A lysine carried the only charged side chain in this site on an archaeal DUF424 domain-containing protein. The rest of the site was made up of aromatic, aliphatic and polar residues, mostly on strands, with others on helices and loops.

Target sequence: MPFAVRQTDYQKNPMLNICDAELLGKTIVEGELNMHISESYYGERFVEKEEAETLLKNSAIINLVGDETISLSLGLGIGSENAVKKISGVPFLIVFKM

The binder was a nanobody (VHH) with this starting sequence: QVQLVESGGGLVQPGGSLRLSCAASGRFSSTDYDNWVRQPPGKGLEWVSGIWGDGSGPTYADSVEGRFTIIRDNDKKMVYLQMTSLKTEDTAVYYCARTQYDDGSSLYEGQGTQVTVSS

Computed backbone of the complex, before any changes:
């Protein structure tokens, strides 16, 4: 299953943390920056593309990490390329729809 | 752990301007994602604007684009929202909120500052 996900909420707004499953547990380092893609924030369960698309569409706030995850979201019209930040070639994006 | 404190709200007439400030205690990283969100009276939260900690990727809700500017000042550890051409629809409690990716992607929020746009 190519996506790791965790559903939560922010002030009663559905929030989704989603990343490429292969990135789960990795630490992305660039200079002094240290970004840990933690199982507690992204790894509640693993899903296939079809369910990932449903979660992306139904969430009000989305935290995204990884090429496949962000490509999927942008392909659905969720988020924009100009808001993507890359750290050591790994893309990060957060989308607010509410 | 970070604490966010908003200030700069007040009463202003339509067409007026205000600058909101968000002071962050503790760390202030280029990997932060800082936001302004607002809650109009009797309504749910509405996202207003966001920016990466290195100043890249500023984005705005359609309802405020062209009128509001988000600014990050890393030297002063401040995030600002410069608001111009204010409308009565902009009346809300404004919160700064932050996602900190280097400590587990937690979302932090301040206590809010009231903006009232009224004749």

Every outcome and contact described here reflects how a structure prediction model saw the interface, and none was measured in a laboratory. Residues are numbered sequentially along each chain, not by an antibody scheme. All swaps were made in the binder, each time on the current lead, meaning the best design so far.

The first design carried Trp52Phe. The binder's tryptophan had rested against target Lys85 and Phe92 and hydrogen-bonded to the backbone of Ala83. This design ranked worse than the start. Phenylalanine kept only the Lys85 contact, probably because its smaller ring has less reach and no NH to donate.

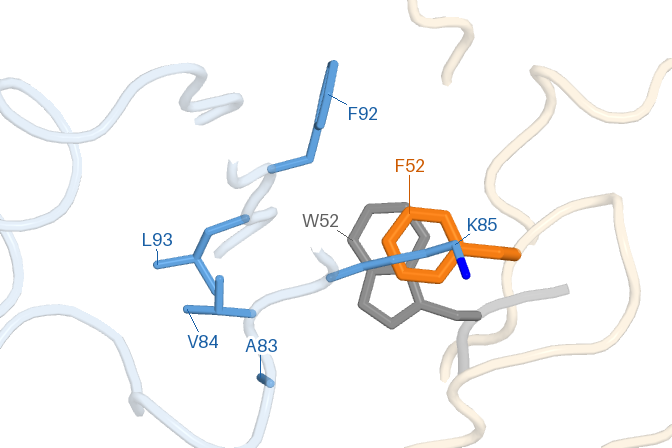
Trp52Phe near target Ala83, Lys85 and Phe92, with the old side chain gray, the new one orange and target residues blue. Here and below, any dashes link polar atoms that lie close in one sampled model; only those that persist from model to model count as bonds in the text.

Ser30Trp+Trp52Asp replaced the same tryptophan, along with a serine that only grazed target Leu33 and Lys85. The pair ranked lower. Trp30 lay against Leu33 and Asp52 formed a salt bridge with Lys85, but the binder shifted. The new interactions apparently did not make up for those lost with Ala83 and Phe92.

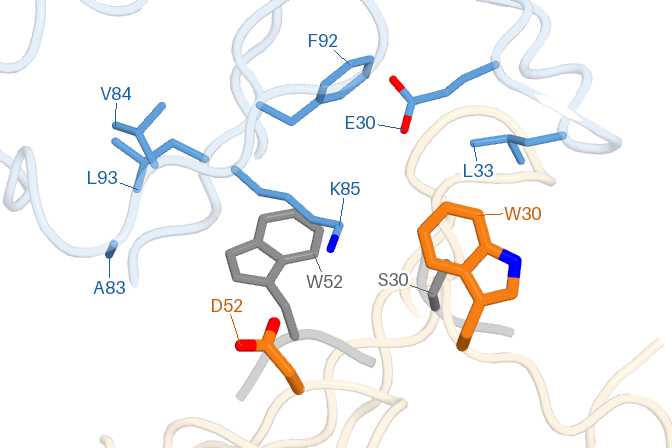
Ser30Trp+Trp52Asp with target Leu33, Ala83, Lys85 and Phe92.

Gly57Ser+Asp102Gly altered peripheral residues, the glycine skimming target Asn82 and Ala83 and the aspartate skimming Asn34. The combination was predicted to be neutral and was not kept. Ser57 scarcely reached target Asn82, and Gly102 scarcely reached His36, so little seemed to be gained or lost.

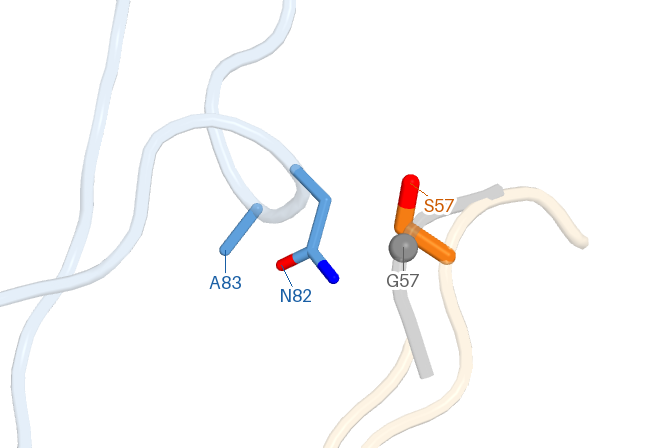
Gly57Ser beside target Asn82 and Ala83.

Asp103Gly removed a carboxylate that had only brushed target Tyr41. The ranking stayed about the same. Glycine made glancing contact with target His36 and Ser38, and the acidic side chain had probably contributed little.

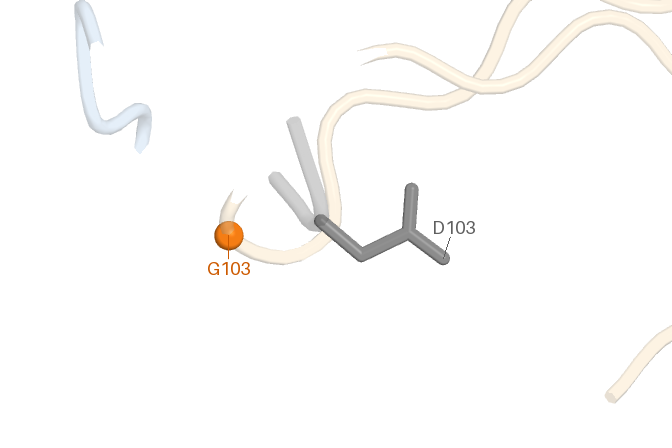
Asp103Gly, with no target residue near enough to be drawn.

Gly104Pro changed the neighboring residue, also at the edge of target Tyr41. This design ranked level with the current lead. Proline nestled among target Asn17, Tyr41, Tyr42 and Asn63, and its backbone hydrogen-bonded to Asn63. Losses elsewhere, including the contact between binder Thr31 and target Met35, may have offset these gains.

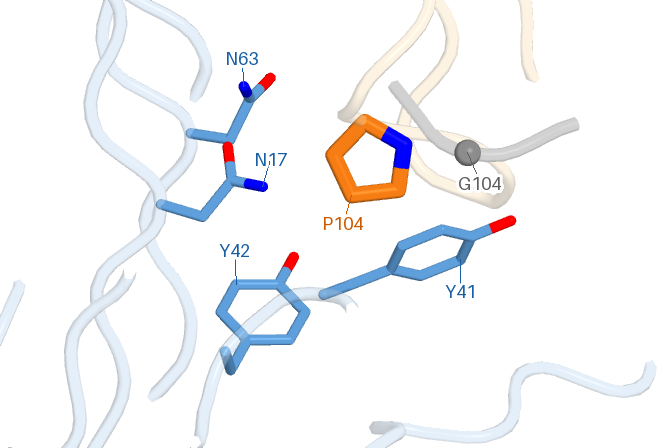
Gly104Pro among target Asn17, Tyr41, Tyr42 and Asn63, with the old binder laid onto the new pose.

Thr31Asn+Trp52Tyr exchanged a threonine lying on target Leu33 and Met35 and the tryptophan spanning Ala83, Lys85 and Phe92. It was predicted to be deleterious. Asn31 traded nonpolar contact for a hydrogen bond to the backbone of target Asn34, while Tyr52 retained the Ala83 bond but lost Phe92. Either loss of packing could have been responsible.

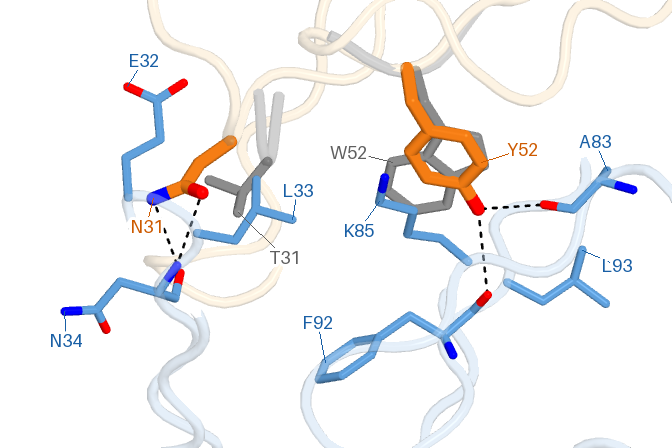
Thr31Asn+Trp52Tyr with target Leu33, Asn34, Ala83, Lys85 and Phe92.

In Asn35Arg, an asparagine touching target Phe96 gave way to a longer, charged residue. The design ranked much as the start did. Arginine also leaned on Phe96 and found no salt bridge, which suggested that its charge was tolerated but unused.

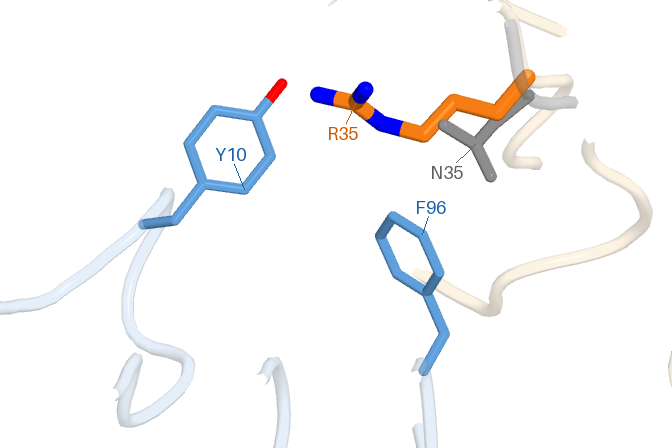
Asn35Arg near target Tyr10 and Phe96.

Trp52Phe+Leu107Tyr combined the earlier swap beside target Lys85 and Phe92 with replacement of a leucine resting on Tyr10. It ranked far worse. Tyr107 reached target Tyr10, Met15, Ile61 and Phe96, but Phe52 held only Lys85, the binder moved, and its Trp47 lost a backbone hydrogen bond to target Met98. Since Trp52Phe alone had cost less, the bulky tyrosine may have added to the damage by displacing the binder.

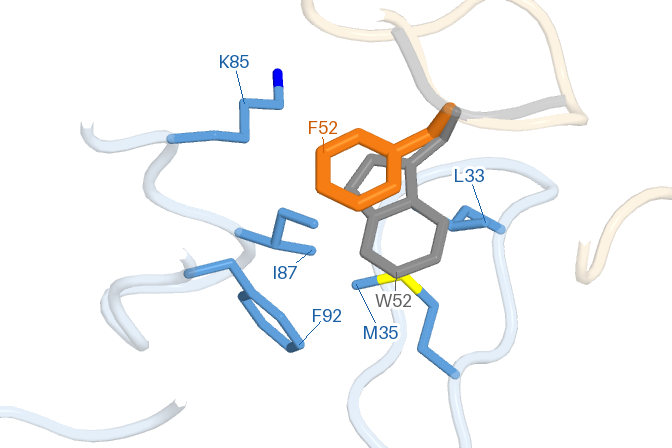
Trp52Phe with target Leu33, Met35, Lys85, Ile87 and Phe92, the old binder superimposed on the new pose.

Trp52Gln put a flexible amide where the indole had met target Ala83, Lys85 and Phe92. The swap was predicted to be strongly deleterious. The binder could no longer be placed reliably, so no new contacts could be assigned. A broad ring here may have helped fix its orientation.

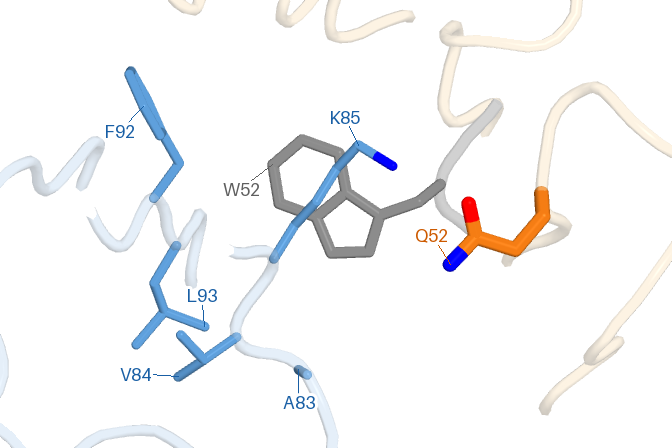
Trp52Gln with target Ala83, Lys85 and Phe92.

Thr99Phe+Asp102Leu, still built on the start, replaced a threonine touching target Ile94 and the aspartate at the fringe of Asn34. This design ranked better and became the current lead. Phe99 extended across target Met15, Asn63 and Ile94, Leu102 settled on Leu33, and binder Leu107 gained contact with target Phe96. Fuller burial of nonpolar surface was the likely benefit, though neither swap was tested alone.

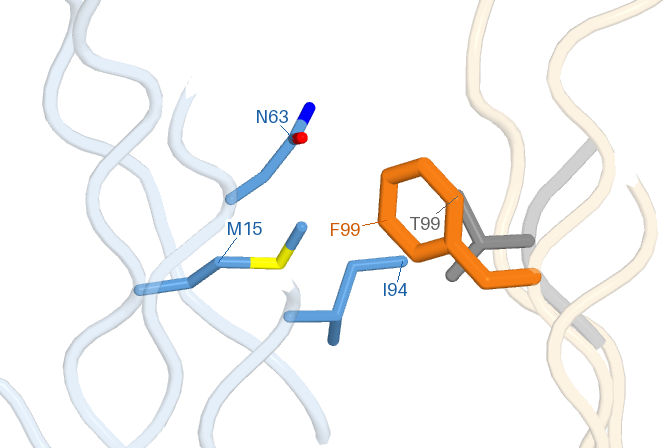
Thr99Phe facing target Met15, Asn63 and Ile94.

Ser105Pro altered a serine that, in the current lead, lay against target Tyr41. The design ranked higher, and the proline was carried forward. It touched the same tyrosine, so the contacts alone did not explain the gain. Proline may have stiffened the binder's loop or offered a better surface to the aromatic ring.

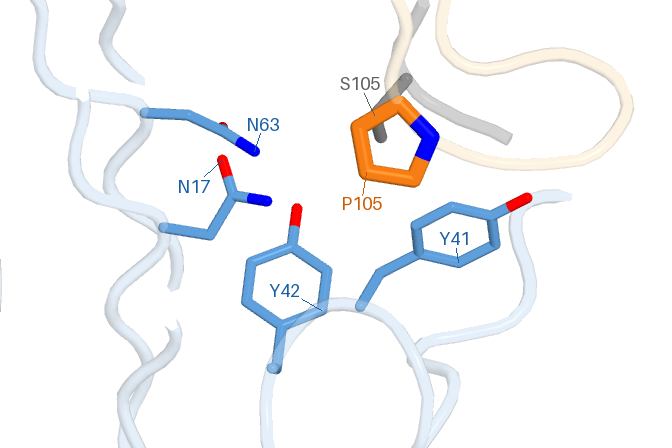
Ser105Pro near target Asn17, Tyr41, Tyr42 and Asn63.

Trp52Tyr was then made on its own, with the tryptophan now touching target Ile94 as well as Ala83, Lys85 and Phe92. It ranked far lower. Tyrosine preserved the Ala83 hydrogen bond and the Lys85 contact but lost Phe92 and Ile94, and binder Tyr101 lost packing against target Asn63 and Ile94. A hydrogen bond donor was apparently insufficient without the indole's breadth.

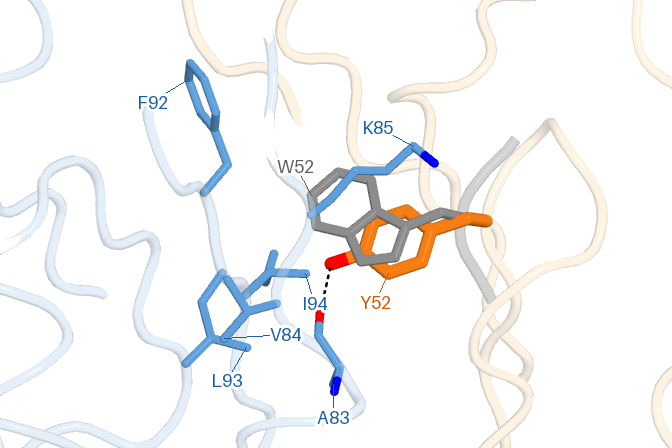
Trp52Tyr with target Ala83, Lys85, Phe92 and Ile94.

Gly57Ser+Phe99Thr changed the glycine near target Asn82 and Ala83 and removed the ring covering Met15, Asn63 and Ile94. The result ranked worse. Ser57 hydrogen-bonded to the Asn82 backbone and touched Ala83, but Thr99 reached only Ile94, and binder Tyr101 lost its hold on target Asn63. Because Gly57Ser had earlier been part of a neutral design, the missing ring was the likelier cause.

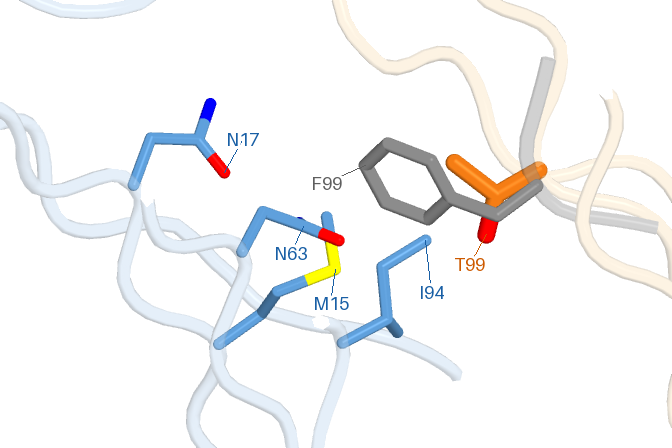
Phe99Thr facing target Met15, Asn17, Asn63 and Ile94.

Tyr101Leu replaced a tyrosine that contacted target Met35, Asn63, Phe92 and Ile94 and hydrogen-bonded to Asn63. The swap was predicted to be beneficial and entered the current lead. Leucine kept only Met35 and Ile94, but binder Phe99 now reached target Ile61, Leu102 reached Met35, and Thr59 reached Ala83. The smaller side chain may have let the surrounding interface settle more closely, outweighing the lost hydrogen bond.

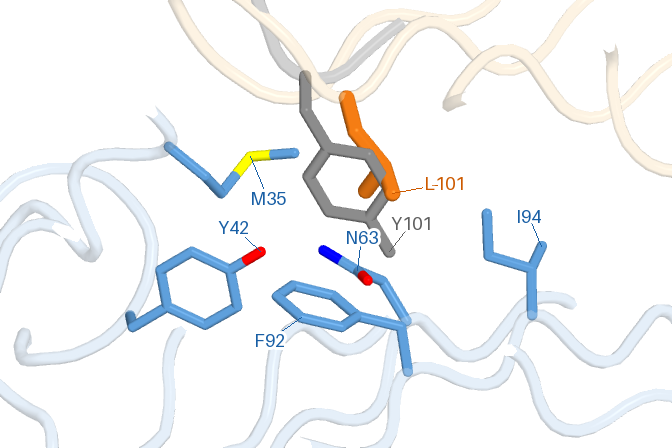
Tyr101Leu among target Met35, Asn63, Phe92 and Ile94.

Thr59Ser took a methyl group from the threonine now resting on target Ala83. The ranking hardly moved, and threonine was retained. Serine made only faint contact with Ala83, implying that this packing mattered little by itself.

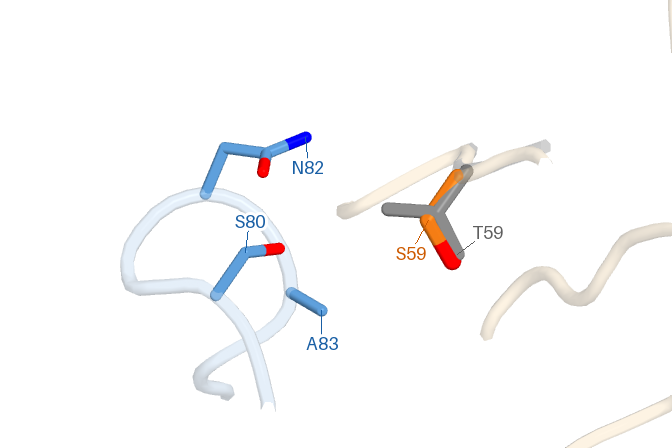
Thr59Ser beside target Ser80, Asn82 and Ala83.

Pro58Leu+Leu101His exchanged a proline with no consistent target contact and the leucine on target Met35 and Ile94. This design ranked lower. Leu58 merely grazed target Asn82, while His101 restored the Phe92 contact and the Asn63 hydrogen bond, and binder Phe99 lost target Ile61. The resemblance to Tyr101 suggested that polar rings fitted here less well than leucine, although losing the proline could also have mattered.

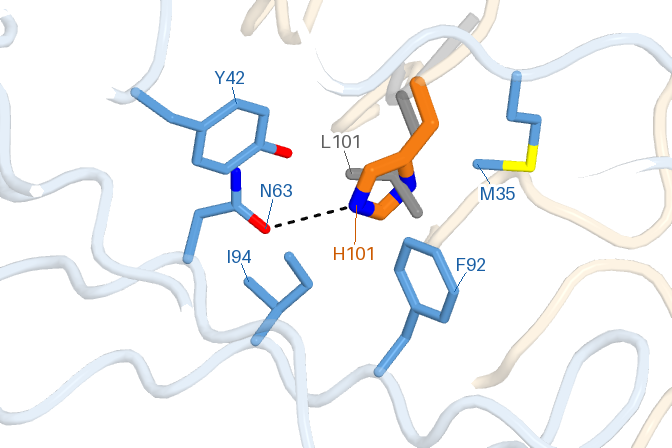
Leu101His among target Met35, Asn63, Phe92 and Ile94.

Leu107Ala shortened a side chain lying against target Tyr10 and Phe96. It ranked far worse than the current lead. Ala107 made a backbone hydrogen bond to Tyr10 but gave up the packing, and binder Phe99, Leu102 and Pro105 lost target Ile61, Leu33 and Tyr41, respectively. The leucine had probably helped position the whole loop.

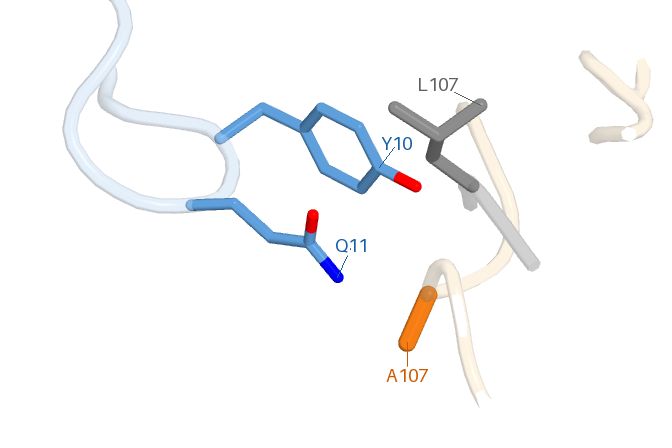
Leu107Ala near target Tyr10 and Gln11, with the old binder overlaid on the new pose.

Asp54Trp replaced the aspartate that formed a salt bridge with target Lys85. The swap was predicted to be deleterious. Tryptophan found no lasting contact with the target, so the likely cost was a charge pair lost with nothing in return.

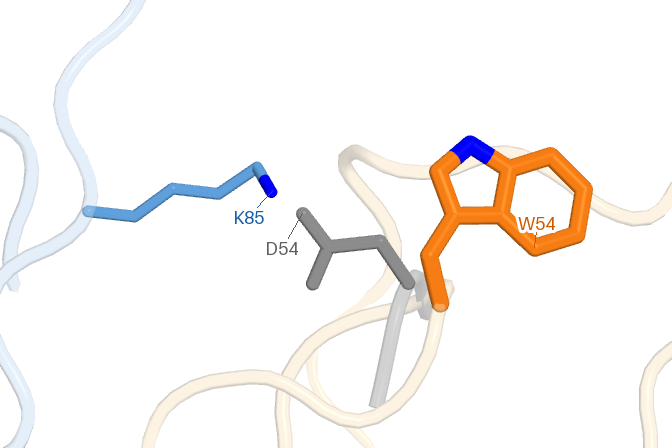
Asp54Trp beside target Lys85.

Leu107Ile changed the branching of the leucine on target Tyr10 and Phe96. It was predicted to be neutral, and leucine stayed. Isoleucine touched target Tyr10 and Ile61, while binder Phe99 picked up target Phe96. Taken with the alanine and tyrosine designs, this suggested that moderate aliphatic bulk mattered more than exact shape.

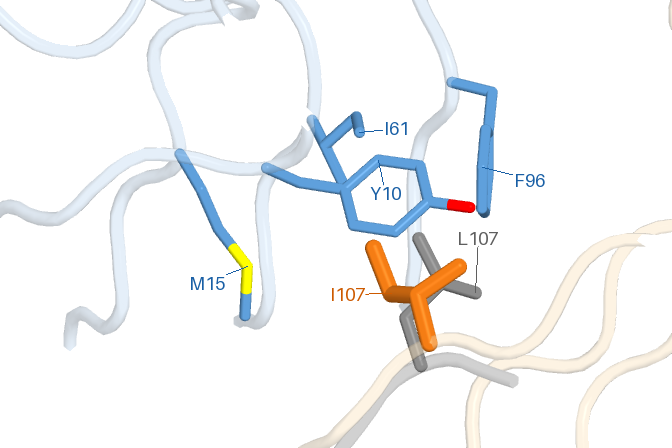
Leu107Ile among target Tyr10, Met15, Ile61 and Phe96.

The best design overall carried Thr99Phe+Tyr101Leu+Asp102Leu+Ser105Pro. It ranked far better than the start, and its interface was predicted with confidence.

Final sequence: QVQLVESGGGLVQPGGSLRLSCAASGRFSSTDYDNWVRQPPGKGLEWVSGIWGDGSGPTYADSVEGRFTIIRDNDKKMVYLQMTSLKTEDTAVYYCARFQLLDGPSLYEGQGTQVTVSS

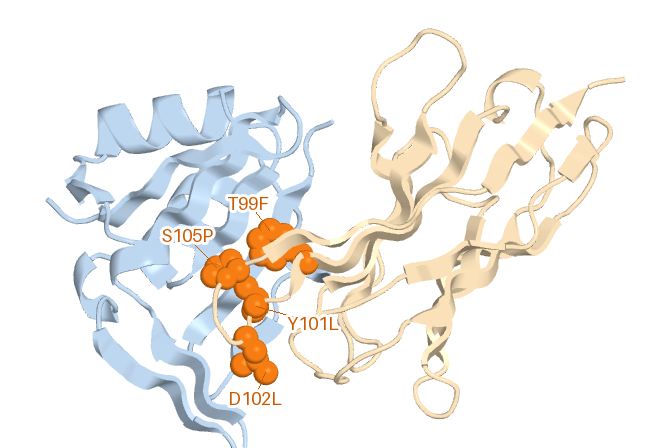
The final complex, with the target pale blue, the binder pale orange and side chains that differ from the start as orange spheres.

Against this target, the predictions favored a tryptophan at binder position 52, where it hydrogen-bonded to the backbone of target Ala83 and covered Lys85, Phe92, Leu93 and Ile94. Every design that replaced it ranked lower. They also favored aspartate at position 54, paired with target Lys85. Binder Tyr33 and Trp47 lay on target Phe96, and Trp47 made a backbone hydrogen bond to target Met98, but neither position was varied.

Along the binder's long loop, the predictions favored fitted nonpolar side chains: phenylalanine at 99 over target Met15, Ile61 and Ile94, leucines at 101 and 102 around Met35, proline at 105 against Tyr41 and Tyr42, and leucine or isoleucine at 107 on Tyr10. Binder positions 35, 59, 103 and 104 tolerated the swaps tried without benefit. The changes to avoid were shrinking the side chain at 52 or 107, giving up the salt bridge at 54 and, less certainly, placing a polar ring at 101 or 107 for the sake of extra contacts.